# Recognizing a mixed surface on TagF with a nanobody

A surface that mixes hydrocarbon, charge and exposed backbone makes competing demands on a binder, which must cover the nonpolar parts without leaving polar groups stranded. This site on TagF, a gammaproteobacterial protein associated with the type VI secretion system, posed that problem. Its helices carried leucines beside aspartates, flanked by a short strand segment and loops rich in serine.

The target sequence was: MNAELQTGLYGKLPAYGDFIFRNLNTSFITPWDEWLQHFISGSQEQMGDDWLDIYLTSPIWRFVLSPGVIDNNMWAGLMMPSVDRVGRYFPISIVKPVNSSITPVKFMLDHAHWFDAIETHCLSALDGSIDADILIAEVNNLELPVSENYQPTFNLGEMGPMLFGLNSTEDQMNVALPYILNAALTSSLSSFSLWQTSGSQLISPMLFTCQGLPPISGIASMLDGQWQQRDWKIPYNIQQGNL

The starting binder was a nanobody of 126 residues: QVQLQESGGGLVQAGGSLRLSCAASERTSNPYLVGWFRQGPGKEREFAAAIIRLSDRTYYADSVKGRFTISRDNDKNTVYLQMNSLKPDDTAVYYCAATVYMGGLKISSPSSYSYWGQGTQVTVSS

This is the structural model for those sequences.
């Protein structure tokens, strides 16, 4: 893995008195930090006295950002609630630029173990077992196996009939699904992000997709699960209950 | 590694009180969340109470709300469960549990807790 494709981190950790970053430049950090500042300040304003309890138990979010969300790279990683040494709350993010030849959905499906591993290492930094330099070294030692991936043959923003050839009659629809989804999401949203959590006190396991980064008017729902009140749409009710 | 030691269990008459203690090891990490779970005879382990260290917010199962009080002592790194108005149905092994992480926590879910004590027996006689 060369230096330009290294996993980096940004945010706060309990062992440090201020913001920390590793292996990230301002072209990523600036827009990411702006979005996270709204994530924190907007939720604090909306939740008042309840904010701290909601924040401290809030989800670990795994994500993949298509090219064009931040920059020309696809980005993959996670964010979780954190705090610095002096008690100032701000998430810690572990993020990696990914070869843009793989689709966001396929990356998330194929590399669940990579997400599990970076989560485990990040939690060790939160409990103080390792510092940021050990954390970044450990996450950069992780294997990211090569996945079979096919390139688009044209600009996917174009409309029209499409077909997805299969290698044999034994191939199932699931082989084509990541490519079908990427074509559909690119056509309808242009640049998009895919988000997933196993849940929290207030949020059941779920995933969502949106154009760009989650909209500022709705990002507090990523903490408290008040999705419909902030104009999120729930097109299917796969899991009945509080969302 | 966090190690948890419960104490304060025993035999008590219905209507009586007990105070359980959960001492965490003196390590560099402090738990963000400490909870009490209990497992009665022939029953599944169930949530009783929890406290978040940073906010002091407390949580209680409906079955113990108003009777049990969870609290902590920062100087001793100890969490207490004060159990009042005890009933025979409160008879159980009480487990202290903790996690040193934040993020993705479900307060009443055992899966949110990374460290568990060995348990202390509470028996409430009728």

Numbering runs sequentially along each chain and follows no antibody scheme. None of these binders was made or assayed; all structures and binding effects were computed.

At the outset, the binder's CDR2 loop met target Leu52, Asp53 and Leu56. CDR3 reached from target Leu123 and Asp127, across the strand at Pro81 to Val83, to backbone hydrogen bonds with Leu56, Thr57, Ser58 and Gln201. Each mutant was made from, and compared with, the best design up to that point, called the parent.

## CDR1 beside the nonpolar patch

The swap Y32F removed the hydroxyl from binder Tyr32, which only grazed target Pro14, Val83 and Leu126. Predicted affinity was essentially unchanged, and the starting design remained the parent. The phenyl ring settled against target Leu56, but neither that contact nor the missing hydroxyl appeared to matter much.

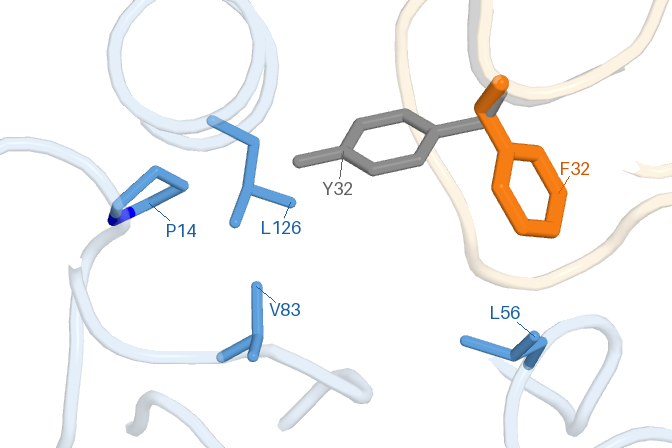
Y32F, with the old side chain in gray, the new one in orange, and target Pro14, Leu56, Val83 and Leu126 in blue. Here and below, any dashes link polar atoms that lie close in one sampled model; a bond that most other predictions lack is treated as absent in the text.

Y32W put a larger ring at the same loosely engaged position. Computed binding went up, and this mutant became the parent. Trp32 also lay against target Leu56. In CDR2, Ile52 gained contact with target Asp53 and Arg57 formed a salt bridge with target Asp50, while Ser55 left target Leu52. Since phenylalanine had reached the same leucine without benefit, the gain may have come from the indole's broader face or from the adjustment of CDR2.

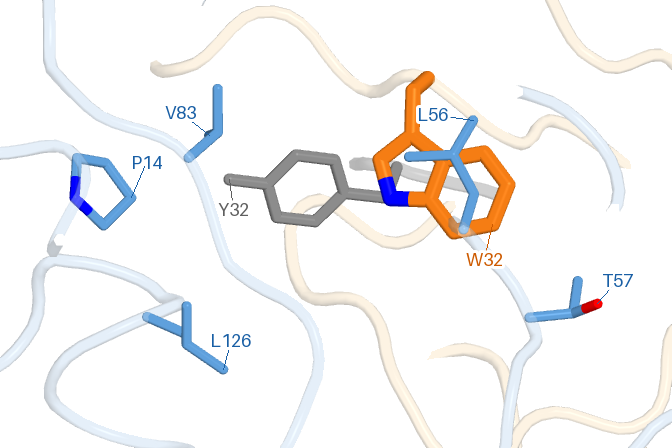
Y32W near target Pro14, Leu56, Thr57, Val83 and Leu126.

## CDR3 along the target's loops

Binder Lys106 rested against target Ser200, and K106Y exchanged it for an aromatic residue. Predicted affinity was lower. Tyr106 covered target Gly199 and Ser200 and hydrogen-bonded to the backbone of Ser198, while binder Tyr101 displaced Met102 from the target strand. These contacts did not readily explain the loss, though a flexible, charged chain may suit this polar loop better than a ring.

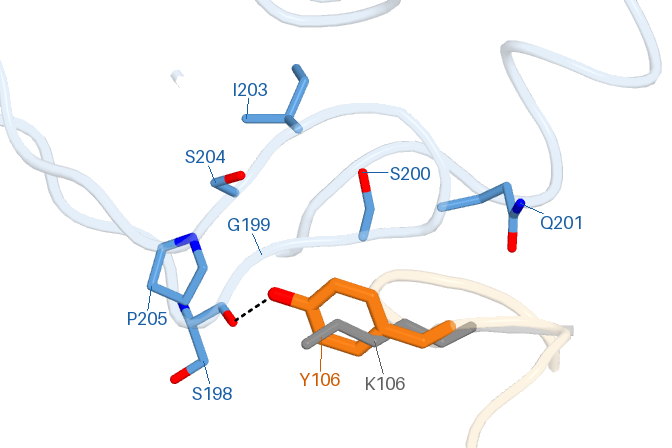
K106Y beside the target loop from Ser198 to Gln201.

L105F enlarged binder Leu105, which leaned on target Thr57 and made backbone hydrogen bonds to both Thr57 and Gln201. Computed binding went down. Phe105 kept only the bond to Gln201, and binder Leu54 lost touch with target Leu56. The rigid ring probably fitted the edge of the helix less well than leucine had.

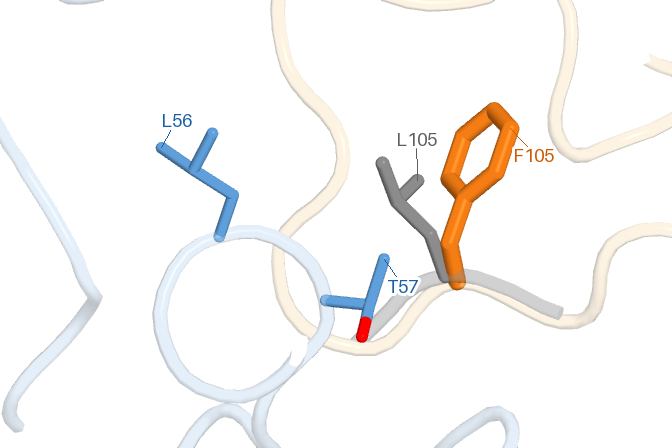
L105F next to target Leu56 and Thr57.

Binder Gly104 was joined to target Ser58 by a hydrogen bond between backbones, and G104I gave it a branched side chain. Predicted affinity was far lower. The complex could no longer be modelled reliably, which suggested that there was no room for isoleucine where the chains approached so closely.

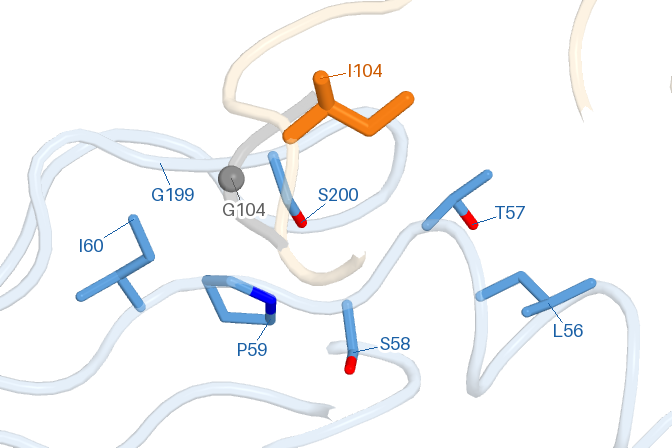
G104I with target Leu56 to Ile60, Gly199 and Ser200.

G104A added just a methyl group to the same glycine opposite target Ser58. Computed binding again went down steeply, and no trustworthy arrangement emerged. The position seemed to need glycine itself, either for its small size or for backbone angles that other residues adopt poorly.

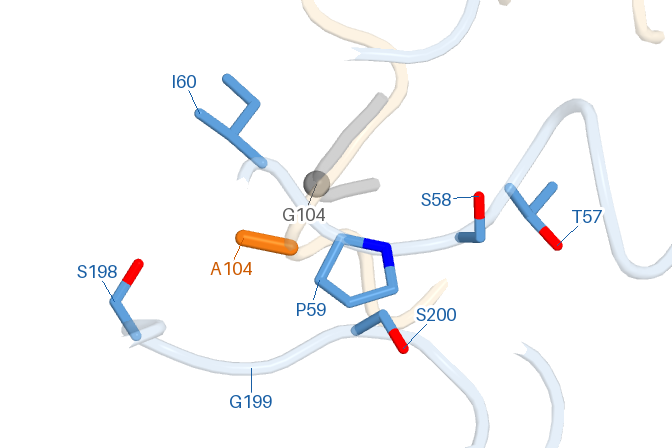
G104A with target Thr57 to Ile60 and Ser198 to Ser200.

## The rim and the helix edge

In CDR2, Y59W enlarged a tyrosine that merely brushed target Gln201. Predicted affinity stayed about level, and the parent was kept. Trp59 was just as marginal, so its extra surface presumably went unused. Other contacts reshuffled without net effect, with binder Pro31 replacing Trp32 and Leu54 against target Leu56.

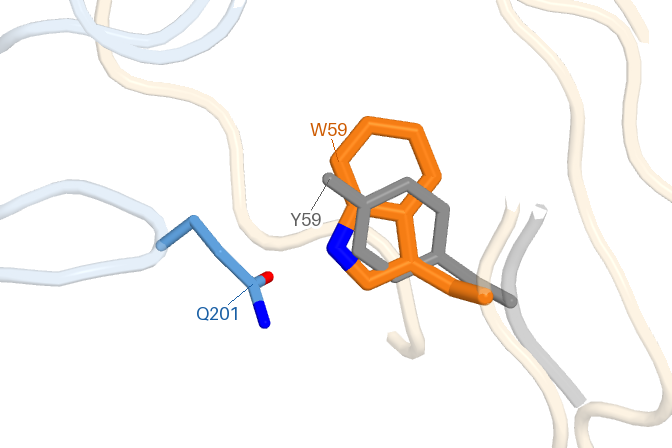
Y59W near target Gln201.

G103R placed a long, charged side chain on binder Gly103, whose backbone hydrogen-bonded to that of target Leu56. The result was a much lower predicted affinity. The binder shifted on the target, Arg103 lay against target Leu123, and binder Leu105 lost its hold on target Thr57. Arginine apparently could not be housed without moving the loop.

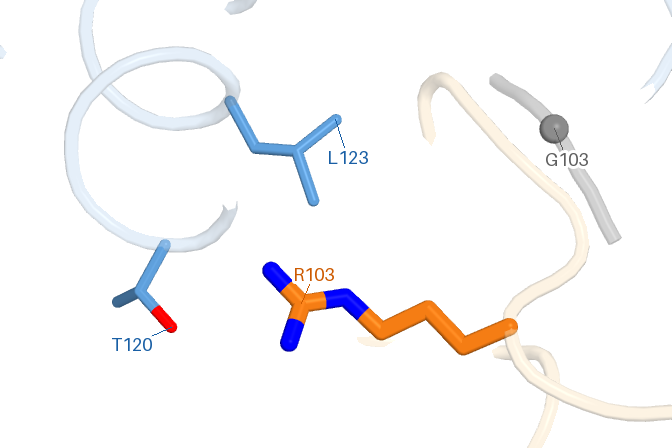
G103R near target Thr120 and Leu123, with the old binder laid onto the new pose.

Binder Ile107 lay against target Gln201 and bonded to it through its own backbone; I107T made this side chain smaller and polar. Computed binding went down, although Thr107 preserved both interactions and added a hydrogen bond to the glutamine. An exposed hydrogen bond competes with water, and this one may not have repaid the lost nonpolar surface.

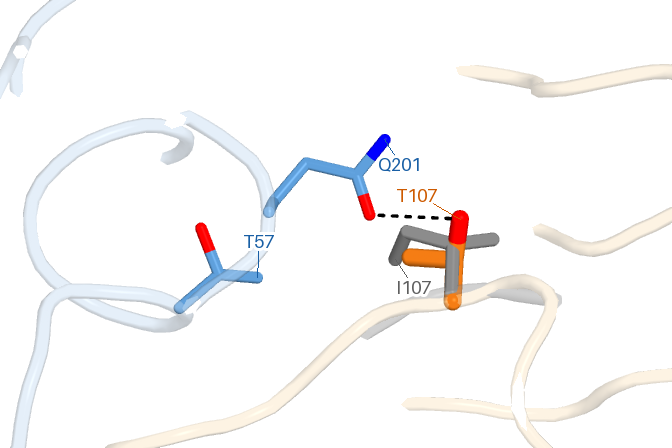
I107T beside target Thr57 and Gln201.

L54I moved the branch point of binder Leu54, which touched target Leu52 and Leu56. There was little change in predicted affinity, so the swap was not kept. Ile54 held on to Leu52 alone, suggesting some freedom in how this hydrophobic contact was made.

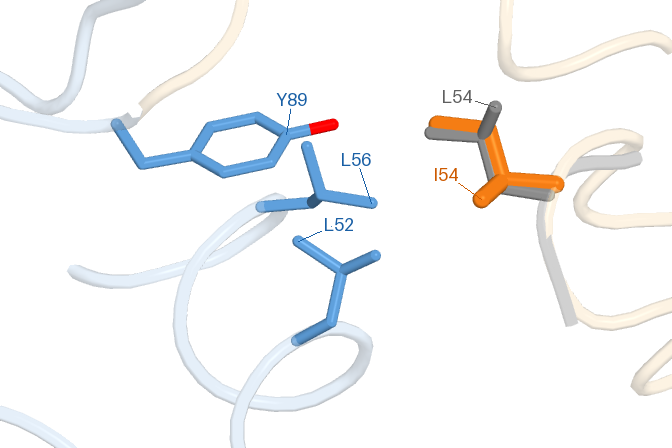
L54I among target Leu52, Leu56 and Tyr89.

In CDR1, Ser29 was only just within reach of target Asp127, and S29R brought a positive charge there. Computed binding held roughly steady, leaving the parent in place. Arg29 lay against the aspartate without forming a salt bridge, which may explain the lack of benefit. Binder Tyr101 again displaced Met102 from the target strand.

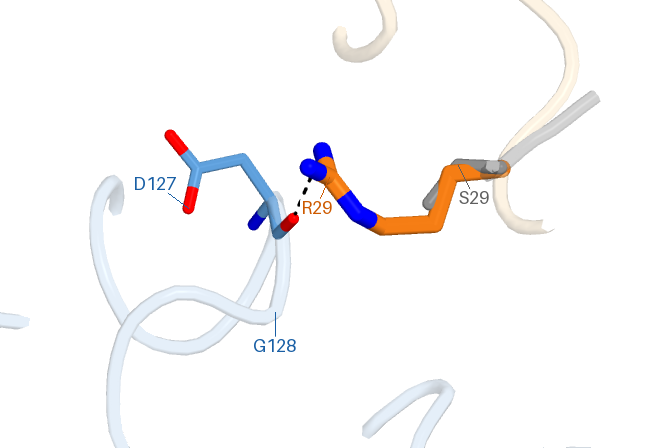
S29R beside target Asp127 and Gly128.

## The strand patch and the acidic helix

Binder Met102 spread across target Leu56, Pro81, Ser82 and Val83, and M102A cut it back to a methyl group. Predicted affinity was higher, and this mutant, which retained Trp32, became the parent. Ala102 only skimmed target Leu56 and Thr57. Binder Tyr101 now met target Met80 and hydrogen-bonded to the backbone of Pro81, while binder Leu105 let go of target Thr57. Methionine and tyrosine had perhaps been competing for one patch, and shortening the former relieved the crowding.

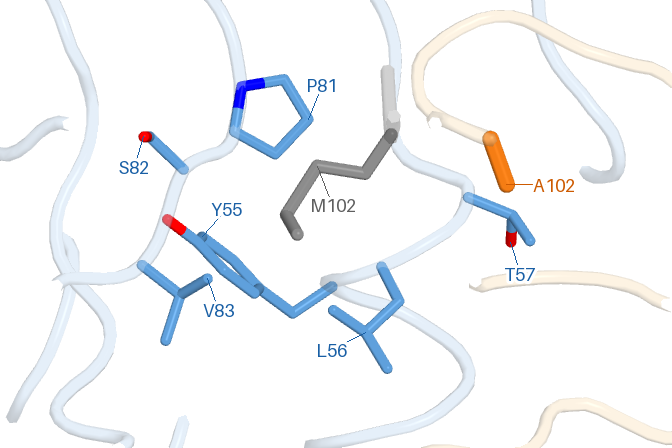
M102A with target Tyr55 to Thr57 and Pro81 to Val83.

Y101L replaced that tyrosine, which now touched target Met80, Pro81, Leu123 and Leu126 besides making its hydrogen bond. Computed binding went down sharply. Leu101 left the patch for target Leu56, and binder Gly103 lost its backbone bond to that residue. A new hydrogen bond from binder Tyr115 to target Asp127 did not compensate. In these surroundings, leucine seemed unable to occupy the space that the ring had filled.

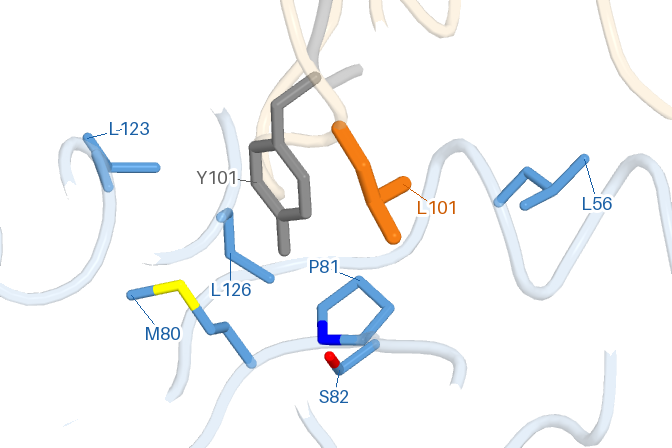
Y101L with target Leu56, Met80 to Ser82, Leu123 and Leu126.

Binder Arg57 formed salt bridges with target Asp50 and Asp53, and R57S removed its charge. Predicted affinity hardly moved, and the parent stood. Ser57 still touched Asp53. The ion pairs were probably worth little more than the cost of stripping water from them.

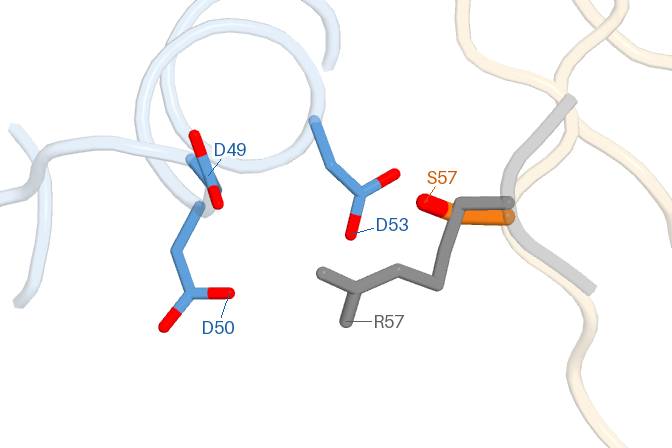
R57S facing target Asp49, Asp50 and Asp53.

## Across the binding loops

One mutant combined L54I, R57S and Y101L, altering the binder residues that met target Leu56, the aspartate pair and the patch around Pro81, respectively. Its predicted affinity was far lower. Ile54 made only glancing contacts, Ser57 hydrogen-bonded to target Asp53, and Leu101 touched only target Ser82. The result resembled Y101L alone, so a poorly filled patch was a plausible cause, although the swaps were not separated here.

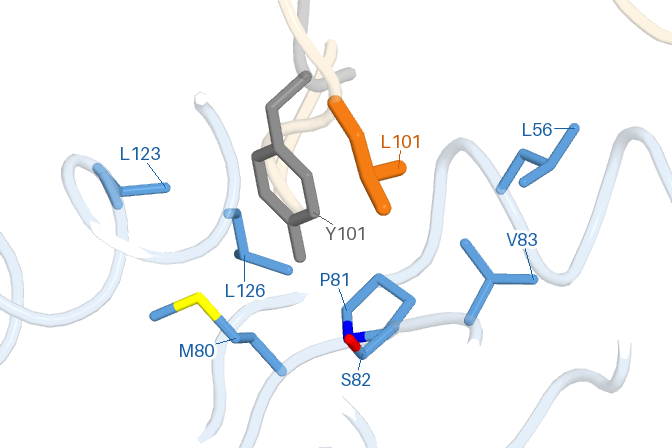
Y101L in the combined mutant, with target Leu56, Met80 to Val83, Leu123 and Leu126.

Another joined W32I, L54I and Y101L. In the parent, Trp32 and Leu54 both rested on target Leu56, and Tyr101 spanned the strand and the neighboring helix. Computed binding went up, and this mutant became the parent with all three swaps.

Ile32 kept the contact with target Leu56, Ile54 turned to target Leu52, and Leu101 nestled against target Pro14, Ser82 and Leu126. Binder Leu105 regained target Thr57, and Lys106 hydrogen-bonded to the backbone of target Ser198, though Gly103 lost its backbone bond. A smaller residue at binder position 32 may have let leucine seat itself as it could not alongside tryptophan. W32I was never tried alone, however, so the credit belonged to the combination.

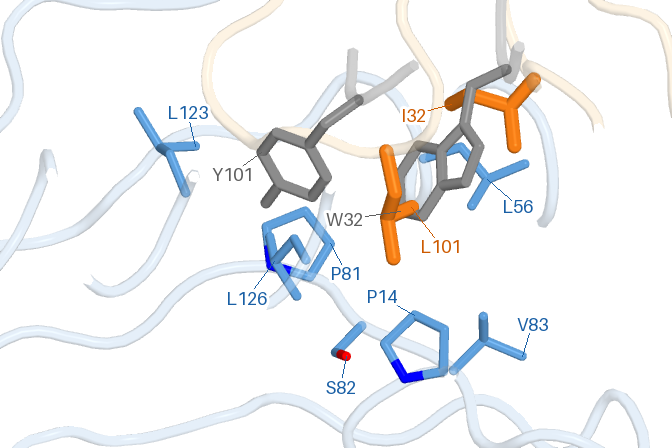
Y101L and W32I with target Pro14, Leu56, Pro81 to Val83, Leu123 and Leu126.

I52V, Y59F and Y115T were then made together. Binder Ile52 had touched target Asp53, Tyr59 had grazed target Gln201, and Tyr115 had lain against target Asp127 and hydrogen-bonded to it. Predicted affinity was much lower, and the binder could not be placed with any certainty. Losing the tyrosine's reach to Asp127 may have contributed, but no single swap could be blamed.

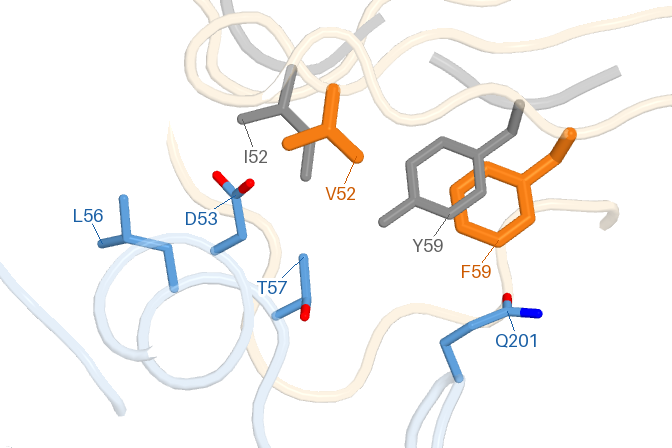
I52V and Y59F with target Asp53, Leu56, Thr57 and Gln201.

## What the site asked of a binder

The best design carried Y32I, L54I, Y101L and M102A relative to the start. Its predicted affinity was far higher, and its interface was modelled with confidence.

Its sequence was: QVQLQESGGGLVQAGGSLRLSCAASERTSNPILVGWFRQGPGKEREFAAAIIRISDRTYYADSVKGRFTISRDNDKNTVYLQMNSLKPDDTAVYYCAATVLAGGLKISSPSSYSYWGQGTQVTVSS

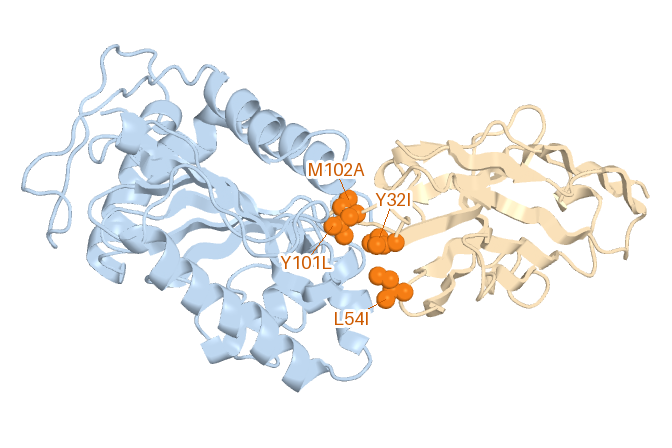
The whole final complex, with the target in pale blue, the binder in pale orange and the side chains that differ from the start as orange spheres.

The predictions favored nonpolar side chains whose sizes suited one another. Binder Ile32 covered target Leu56, Ile54 met target Leu52, and Leu101 sat by target Pro14 and Leu126, with a small alanine at binder position 102. Leucine at 101 was favored only in company with Ile32 and Ile54; beside Trp32, tyrosine was much preferred.

Further along CDR3, the predictions favored glycine at 103 and 104, with Gly104 bonded to the backbone of target Ser58. They also favored aliphatic Leu105 and Ile107 against target Thr57 and Gln201, and lysine at 106 along the target's Ser198 to Ser200 loop. Binder Ile52, Ser55, Arg57 and Tyr115 met the target's aspartates, although Arg57's salt bridges appeared dispensable when removed alone.

The changes to avoid, by these predictions, were side chains at binder position 104, arginine at 103, aromatic rings at 105 or 106, and threonine at 107. Extra bulk or charge at the rim brought no computed gain.